# Nanobody variants against (S)-2-hydroxypropylphosphonic acid epoxidase

The target is (S)-2-hydroxypropylphosphonic acid epoxidase: MADNNKLAERLKQQREQKELDIAQLSKQSGLSTEQIKKLEEGSLAPSLAPLIKIARGLGVRLGTLLDDDPGLSPAVVRGEESEKVVRFSGNSKAARESELDFTSLASEKKDRHMEPFIISVKYSDSVDRCLSSHEGEEFIYVLEGDIEIDYGKHKYSLSKSDSIYYDSIVPHNVHAMGRDAKILAVVYTPF

The starting nanobody, numbered sequentially along its chain, is: QVQLQESGGGLVQAGGSLRLSCAASGSTDRIYAMGWYRQAPGKEREFVAGISYAGSTRYADSVKGRFTISRDNDTVYLQMNSLKPEDTAVYYCAAILLGYAGQGLLSRYWGQGTQVTVSS

In silico complex, binder last:
């Protein structure tokens, strides 16, 4: 189950973060200093009981020591200066001014249920708008500009720092008002 | 705007296999994810399998281990093994696209469906 080398690295990292030497951890866990040395070197394959003892001695949950699934690592996206994290390629963007411009903030997070996007919403004074409906939930927070959301029979105007959360199966539309807008959206689809 | 064309449905005996295909055309650069739903007579349409363009796959519990979704460019496939009579349904391809100004954030498109019939 656990990779001994990865477990050894986590044990040493946790001990050093707590500013404990091996003798101190030995006292706190009830394991011998020899056992701790061997665990941190990756030369001892631990059973469950020593792992529980060392987790208690470190003051961490056992799961913290055993997490070796890359899908549990955080996905860190640094503030953008020049690149979007995920782009869908296509024809020249100059001809596609009606498209929403999406940047995914979690493209590298495996098995994710939430899709956080930064979305640029270009203003258009078009009068022909279409309602959309699909399974899921959407959360929107306005970063810049103003938007209006048609939702069922109602309209909701949002300005900078306003937010809305809705079920996307209800017919809806999102559009900029009077100027371009920029939003943070977190989307859940069952798919 | 995208068009989805399913193929590969048919009649098969229980325990057999079928491979469904769904070819997408049109605004395929906007596709975020594709997948399969199915609908048996008198029942609601239900999710079967999905794949994102990031490569993540998901399966309904009822098909896990028997069905495999895969993608080649703008075509997705559903390999259906160990078929059961309960798998009999119309199978619909679905695509989720990034939206346009004046629409929702995402849009979902459906194919016309392909019949899968599993006889005992």
């Amino acid at each position: 189950m656990a990779d001994n080398n990865k477990l050894a690295e986590r044990l040493k990292q946790q001990r050093e973060q707590k500013e404990l030497d091996i003798a101190q951890l030995s006292k706190q866990s009830g394991l011998s200093t020899e056992q701790i040395k061997k665990l941190e070197e990756g030369s001892l394959a631990p059973s469950l009981a020593p792992l529980i003892k060392i987790a208690r001695g470190l003051g961490v949950r056992l799961g913290t020591l055993l997490d070796d699934d890359p899908g549990l690592s955080p996905a860190v996206v640094r503030g953008e200066e020049s690149e979007k994290v995920v782009r869908f390629s296509g024809n020249s963007k100059a001809a596609r001014e009606s498209e929403l411009d999406f940047t995914s903030l979690a493209s590298e997070k495996k098995d994710r249920h939430m899709e956080p996007f930064i979305i640029s919403v270009k203003y258009s004074d078009s009068v022909d708008r279409c309602l959309s409906s699909h399974e899921g939930e959407e959360f929107i927070y306005v970063l810049e500009g103003d938007i209006e959301i048609d939702y069922g029979k109602h309209k909701y105007s949002l300005s900078k720092s306003d937010s809305i959360y809705y079920d996307s199966i209800v017919p809806h539309n999102v559009h900029a008002m009077g100027r371009d807008a920029k939003i943070l959206a977190v989307v859940y689809t069952p798919f | 705007q995208v068009q989805l064309q399913e193929s590969g449905g048919g009649l098969v005996q229980a325990g057999g296999s079928l491979r469904l295909s769904c070819a997408a055309s049109g605004s395929t650069d906007r596709i975020y994810a594709m997948g399969w739903y199915r609908q048996a007579p008198g029942k609601e349409r239900e999710f079967v399998a999905g794949i994102s363009y990031a490569g993540s796959t998901r399966y309904a519990d009822s098909v896990k281990g028997r069905f495999t979704i895969s993608r080649d460019n703008d075509t997705v496939y559903l390999q259906m093994n160990s078929l059961k009579p309960e798998d009999t349904a119309v199978y619909y391809c679905a695509a989720i696209l990034l939206g346009y100004a004046g629409q929702g954030l995402l849009s979902r498109y459906w194919g016309q469906g392909t019949q899968v019939t599993v006889s005992s």

Every structure and outcome here is computed, and none comes from a binding experiment.

## 1. S56->N and I96->L

The binder's S56 (CDR2) grazes target D111, and its I96 (CDR3) rests on target F191. What do asparagine and leucine do here?

The variant is a better predicted binder and becomes the running best. N56 packs against target D111 and hydrogen-bonds to the R112 backbone, while L96 reaches target H134 alongside F191. Either change could be responsible.

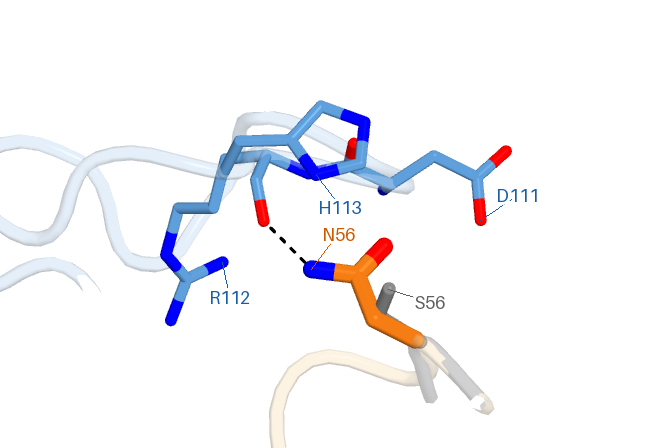
S56->N near target D111, R112 and H113, with the old side chain gray (overlaid on the new pose), the new one orange and target residues blue. The close-ups each come from a single predicted structure, whose polar contacts are dashed; the text counts only contacts that most of the models share.

## 2. Y32->M and L105->D

Y32 (CDR1) lies against target E115, F117 and T189, and L105 (CDR3) against target I119, E138, I140 and V174. How do methionine and aspartate fare?

By the model, binding is far less likely, and no reliable pose emerges. Burying a negative charge among hydrophobic residues and beside target E138 is a plausible cause, though M32 may contribute.

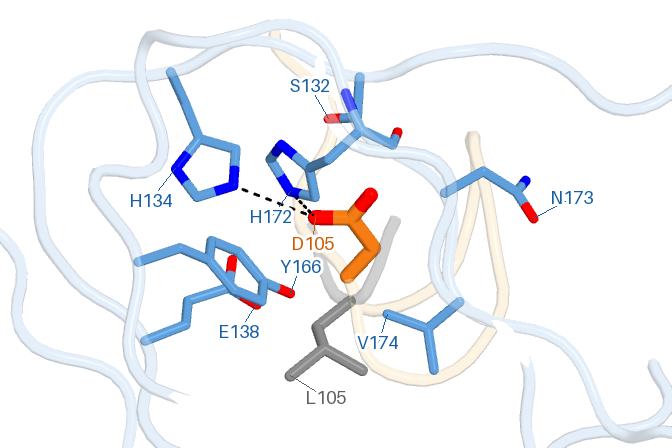
L105->D with target E138, H172 and V174.

## 3. L98->F

L98 (CDR3) contacts target F88 and F102. How does a ring compare?

It makes a poorer predicted binder. F98 keeps both partners and adds target F117, but the binder's N56 stops packing on target D111. The extra bulk may shift the fit.

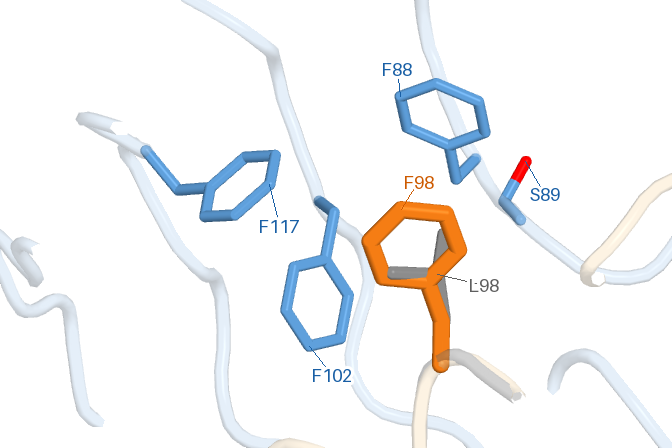
L98->F among target F88, F102 and F117.

## 4. A54->Y

A54 (CDR2) sits against target R112. What follows from a much larger side chain?

Predicted binding is about the same. Y54 adds packing on target S107 and a hydrogen bond to R112, suggesting room that brings little benefit when filled.

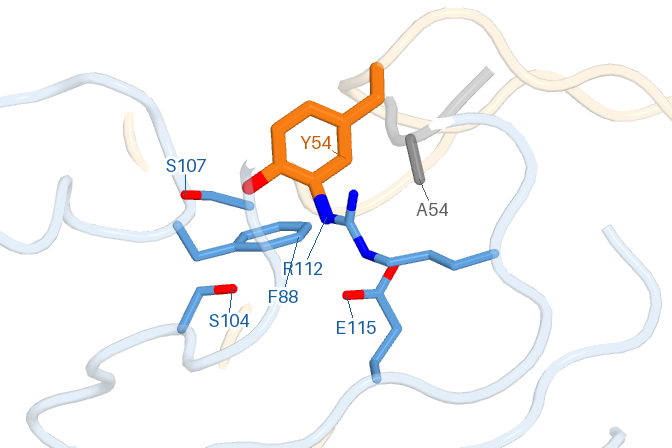
A54->Y beside target S107 and R112.

## 5. D29->E

D29 (CDR1) hydrogen-bonds to the backbone of target G90. Does a longer acid matter?

The model finds binding about equally likely. E29 loses that bond and only brushes target R87, F88 and S89, so the bond seems dispensable.

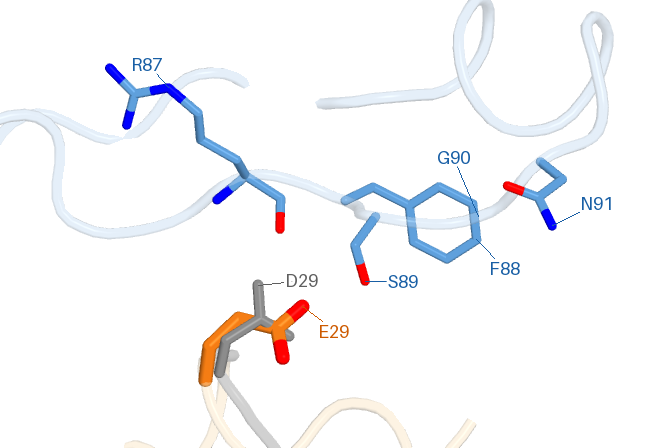
D29->E near target R87, F88, S89 and G90.

## 6. Y32->Q, G55->D, N56->G and S107->V

Y32 packs on target E115, F117 and T189. In CDR2, G55 skims target D111, while N56 packs on it and bonds to the target's R112 backbone. The binder's S107 (CDR3) hydrogen-bonds to target S132. What happens when all four change?

This variant is a poorer predicted binder. The new residues make only glancing contacts. Lost packing and hydrogen bonds probably add up, but no single change can be blamed.

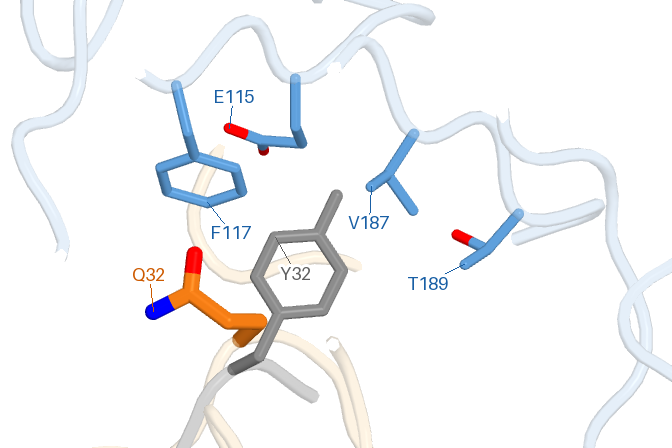
Y32->Q near target E115, F117 and T189.

## 7. G99->R

The binder's G99 (CDR3) lightly touches target L100 and F102. What does arginine do?

Binding becomes less likely, by the model. R99 packs on target L100, but the binder's Q103 and G104 lose their backbone hydrogen bonds to target V174 and S132. A long side chain may distort the loop.

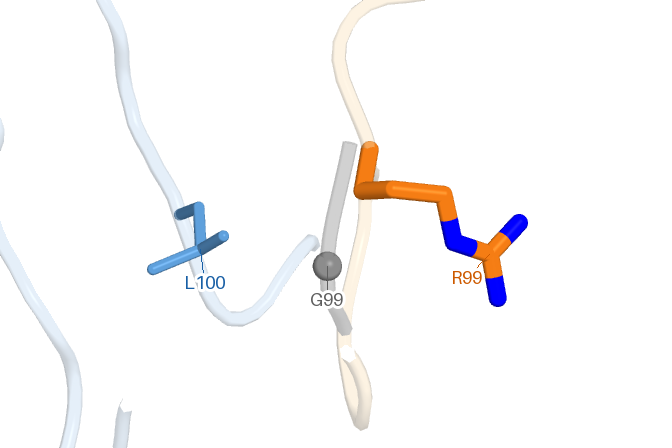
G99->R beside target L100.

## 8. Y32->L and L105->V

Y32 contacts target E115, F117 and T189, and L105 contacts target I119, E138, I140 and V174. How do two smaller hydrophobic residues compare?

The variant is a comparable predicted binder. L32 retains target F117, while V105 meets target F102, I119 and A185. Both sites apparently tolerate some hydrophobic repacking.

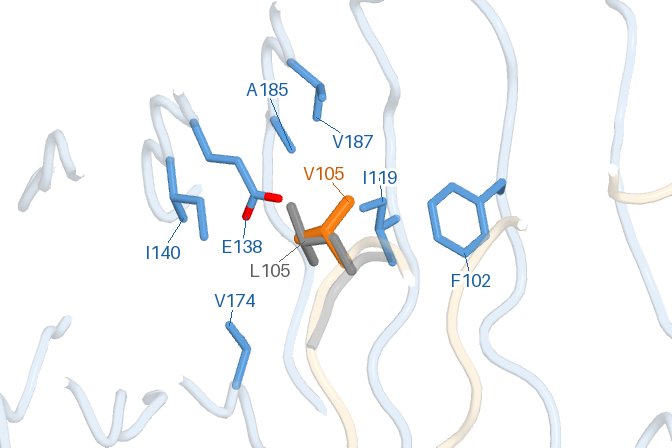
L105->V among target F102, I119 and A185.

## 9. L105->I

L105 occupies the pocket formed by target I119, E138, I140 and V174. Does the model distinguish its isomer?

Predicted binding hardly moves. I105 trades target V174 for F102 and keeps the other partners, so similar size and hydrophobicity seem sufficient.

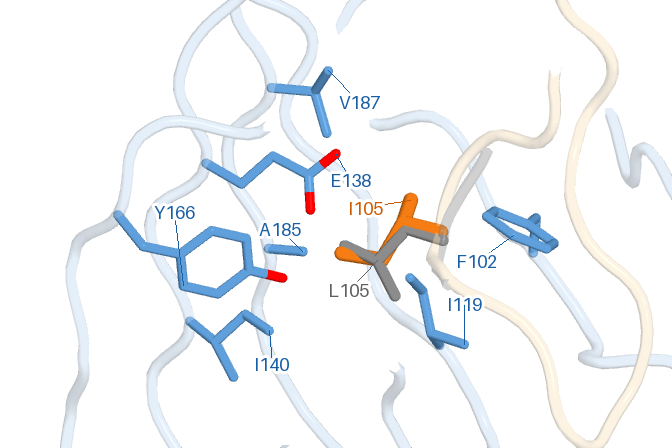
L105->I among target F102, I119, E138 and I140.

## 10. R30->L, N56->G, L96->G and L105->F

R30 (CDR1) and N56 hydrogen-bond to the target backbone at L100 and R112, respectively. L96 contacts target H134 and F191, and L105 fills its pocket. What is the combined effect?

The result is a far poorer predicted binder, which the model cannot place confidently. The glycines remove side chains, L30 cannot make arginine's bond, and F105 may be too large. Their shares cannot be separated.

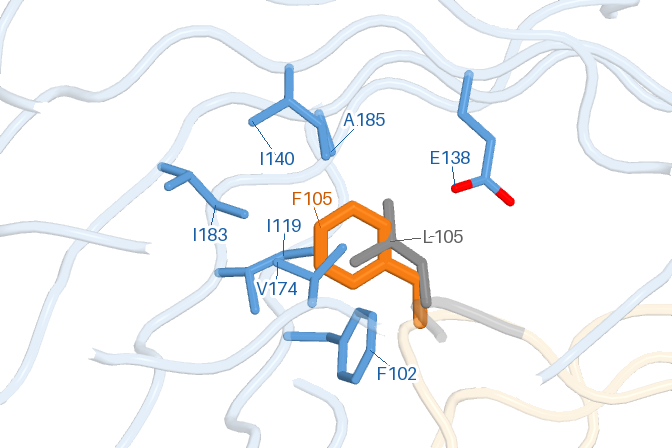
L105->F with target F102, I119, I140 and V174.

## 11. R58->V and L105->N

R58 (CDR2) packs on target P190 and F191 and bonds to the P190 backbone, while L105 sits among target I119, E138, I140 and V174. How do valine and asparagine perform?

By the model, the variant is much less likely to bind, and its pose is uncertain. As with aspartate, a polar residue at 105 may suit the pocket badly, although losing R58 could also matter.

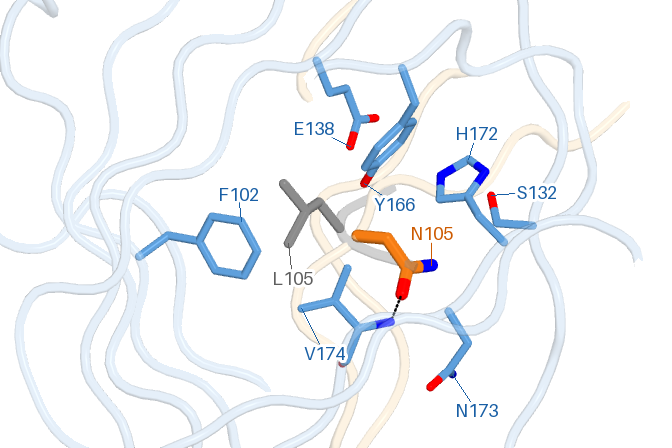
L105->N near target E138, H172 and V174.

## 12. A101->Y

A101 (CDR3) shares a backbone hydrogen bond with target S98 and packs on target E99. What does tyrosine bring?

Predicted binding stays roughly level. Y101 spreads across target E97, S98 and E99 but loses the backbone bond, and these effects may cancel.

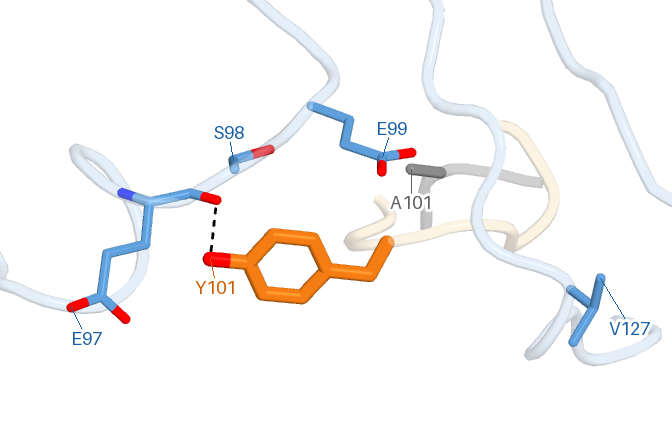
A101->Y beside target E97, S98 and E99.

## 13. A101->V

A101 still bonds to the backbone of target S98 and touches target E99. What about valine?

This variant is a better predicted binder and becomes the running best. V101 keeps the bond and packs on target S98. Modest bulk that preserves backbone pairing may be the advantage.

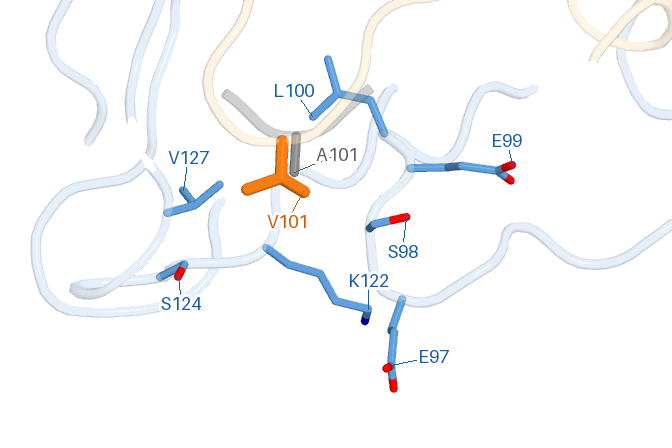
A101->V beside target S98, E99 and L100.

## 14. L96->I and G99->K

L96 touches target H134, and G99 now pairs with the backbone of target L100. What comes of restoring isoleucine and adding lysine?

The model makes binding far less likely. I96 contacts target F191 instead, K99 loses the backbone bond, and the binder's R30 loses its salt bridge to target E99. This fits the idea that position 99 needs to stay small, though I96 also undoes part of an earlier successful pair.

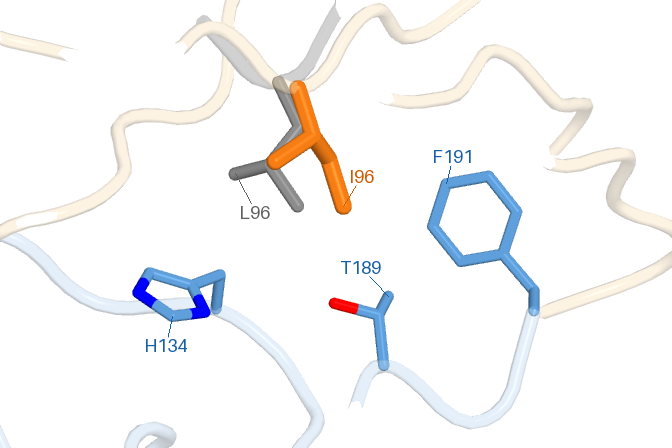
L96->I near target H134, T189 and F191.

## 15. I51->V, L98->N, L106->V and R108->I

I51 (CDR2) grazes target F191, and L98 packs on target F88 and F102. In CDR3, L106 contacts target H134 and bonds through its backbone to target S132, while R108 forms a salt bridge with target E135. How does this set fare?

It gives a much poorer predicted binder with no dependable pose. Polar N98 facing aromatic rings is one suspect among four changes.

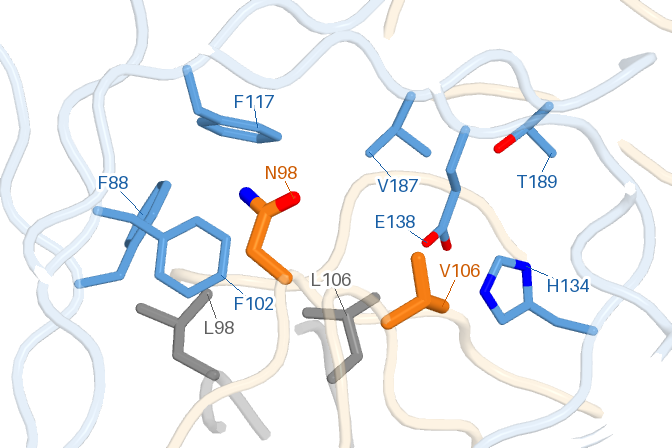
L106->V and L98->N with target F88, F102 and H134.

## 16. S52->N, A54->S, Y100->R and R108->M

S52 (CDR2) brushes target F191, A54 packs on target R112, Y100 (CDR3) lies on target S98 and E99, and R108 pairs with target E135. What do these replacements do?

The variant is more likely to bind, by the model, and becomes the running best. N52 makes only light contact, and S54 hydrogen-bonds to target R112. R100 bonds to target S98 and forms a salt bridge with E99, while M108 trades its salt bridge for packing on target H134 and F191. The binder's I31 and M34 also reach target F88. Charge pairing and hydrophobic packing may both help, but no change is isolated.

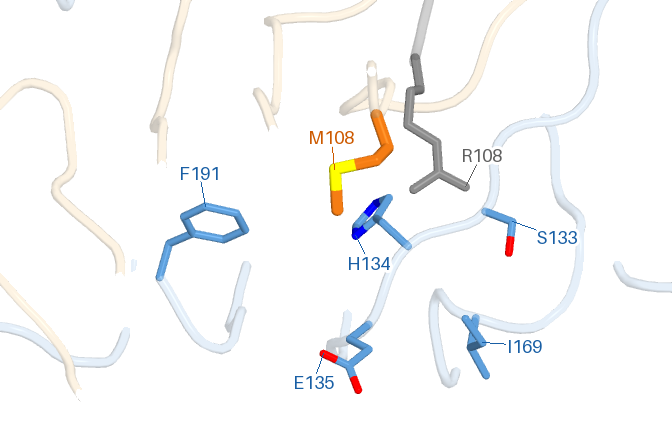
R108->M near target H134, E135 and F191.

## 17. R30->F and L106->I

R30 forms a salt bridge with target E99 and bonds to the target's L100 backbone, while lying near the like charge of target R87. L106 packs on target H134. How do phenylalanine and isoleucine compare?

They yield a far poorer predicted binder. F30 packs on target R87 and E99 without either bond, and I106 keeps target H134. The binder's G99 and R100 also lose hydrogen bonds. R30 may help hold this region together, though I106 could share the blame.

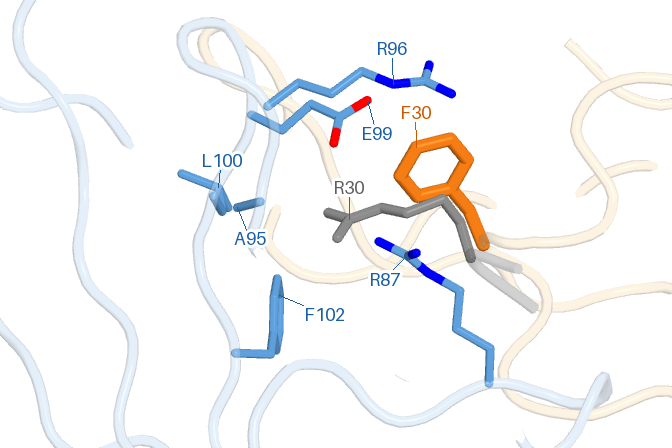
R30->F near target R87, E99 and L100.

## What this target wants

The best design overall is variant 16, which carries the changes from variants 1 and 13. It is a far better predicted binder than the start, with a confidently modelled interface: QVQLQESGGGLVQAGGSLRLSCAASGSTDRIYAMGWYRQAPGKEREFVAGINYSGNTRYADSVKGRFTISRDNDTVYLQMNSLKPEDTAVYYCAALLLGRVGQGLLSMYWGQGTQVTVSS

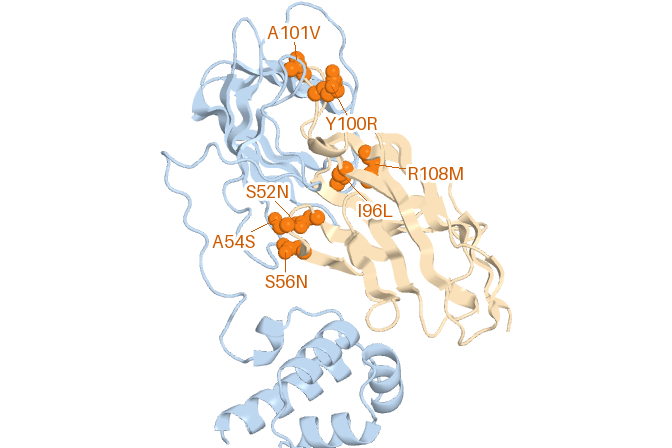
The final complex, with the target pale blue, the binder pale orange and side chains that differ from the start as orange spheres.

The predictions favor a CDR3 whose backbone hydrogen-bonds to the target through binder positions 99 and 101 to 104, with glycine at 99 and valine at 101. They favor leucine, isoleucine or valine at 105 for the pocket around target I119, and leucine at 98 against target F102.

With less certainty, since these positions changed in groups, they favor arginines at 30 and 100 facing target E99, L96 and M108 against target H134 and F191, and tyrosine or leucine at 32 against target F117.

They argue against long side chains at 99, phenylalanine at 98 and, tentatively, polar or aromatic residues at 105 or the loss of R30. Extra contacts alone do not ensure better predicted binding.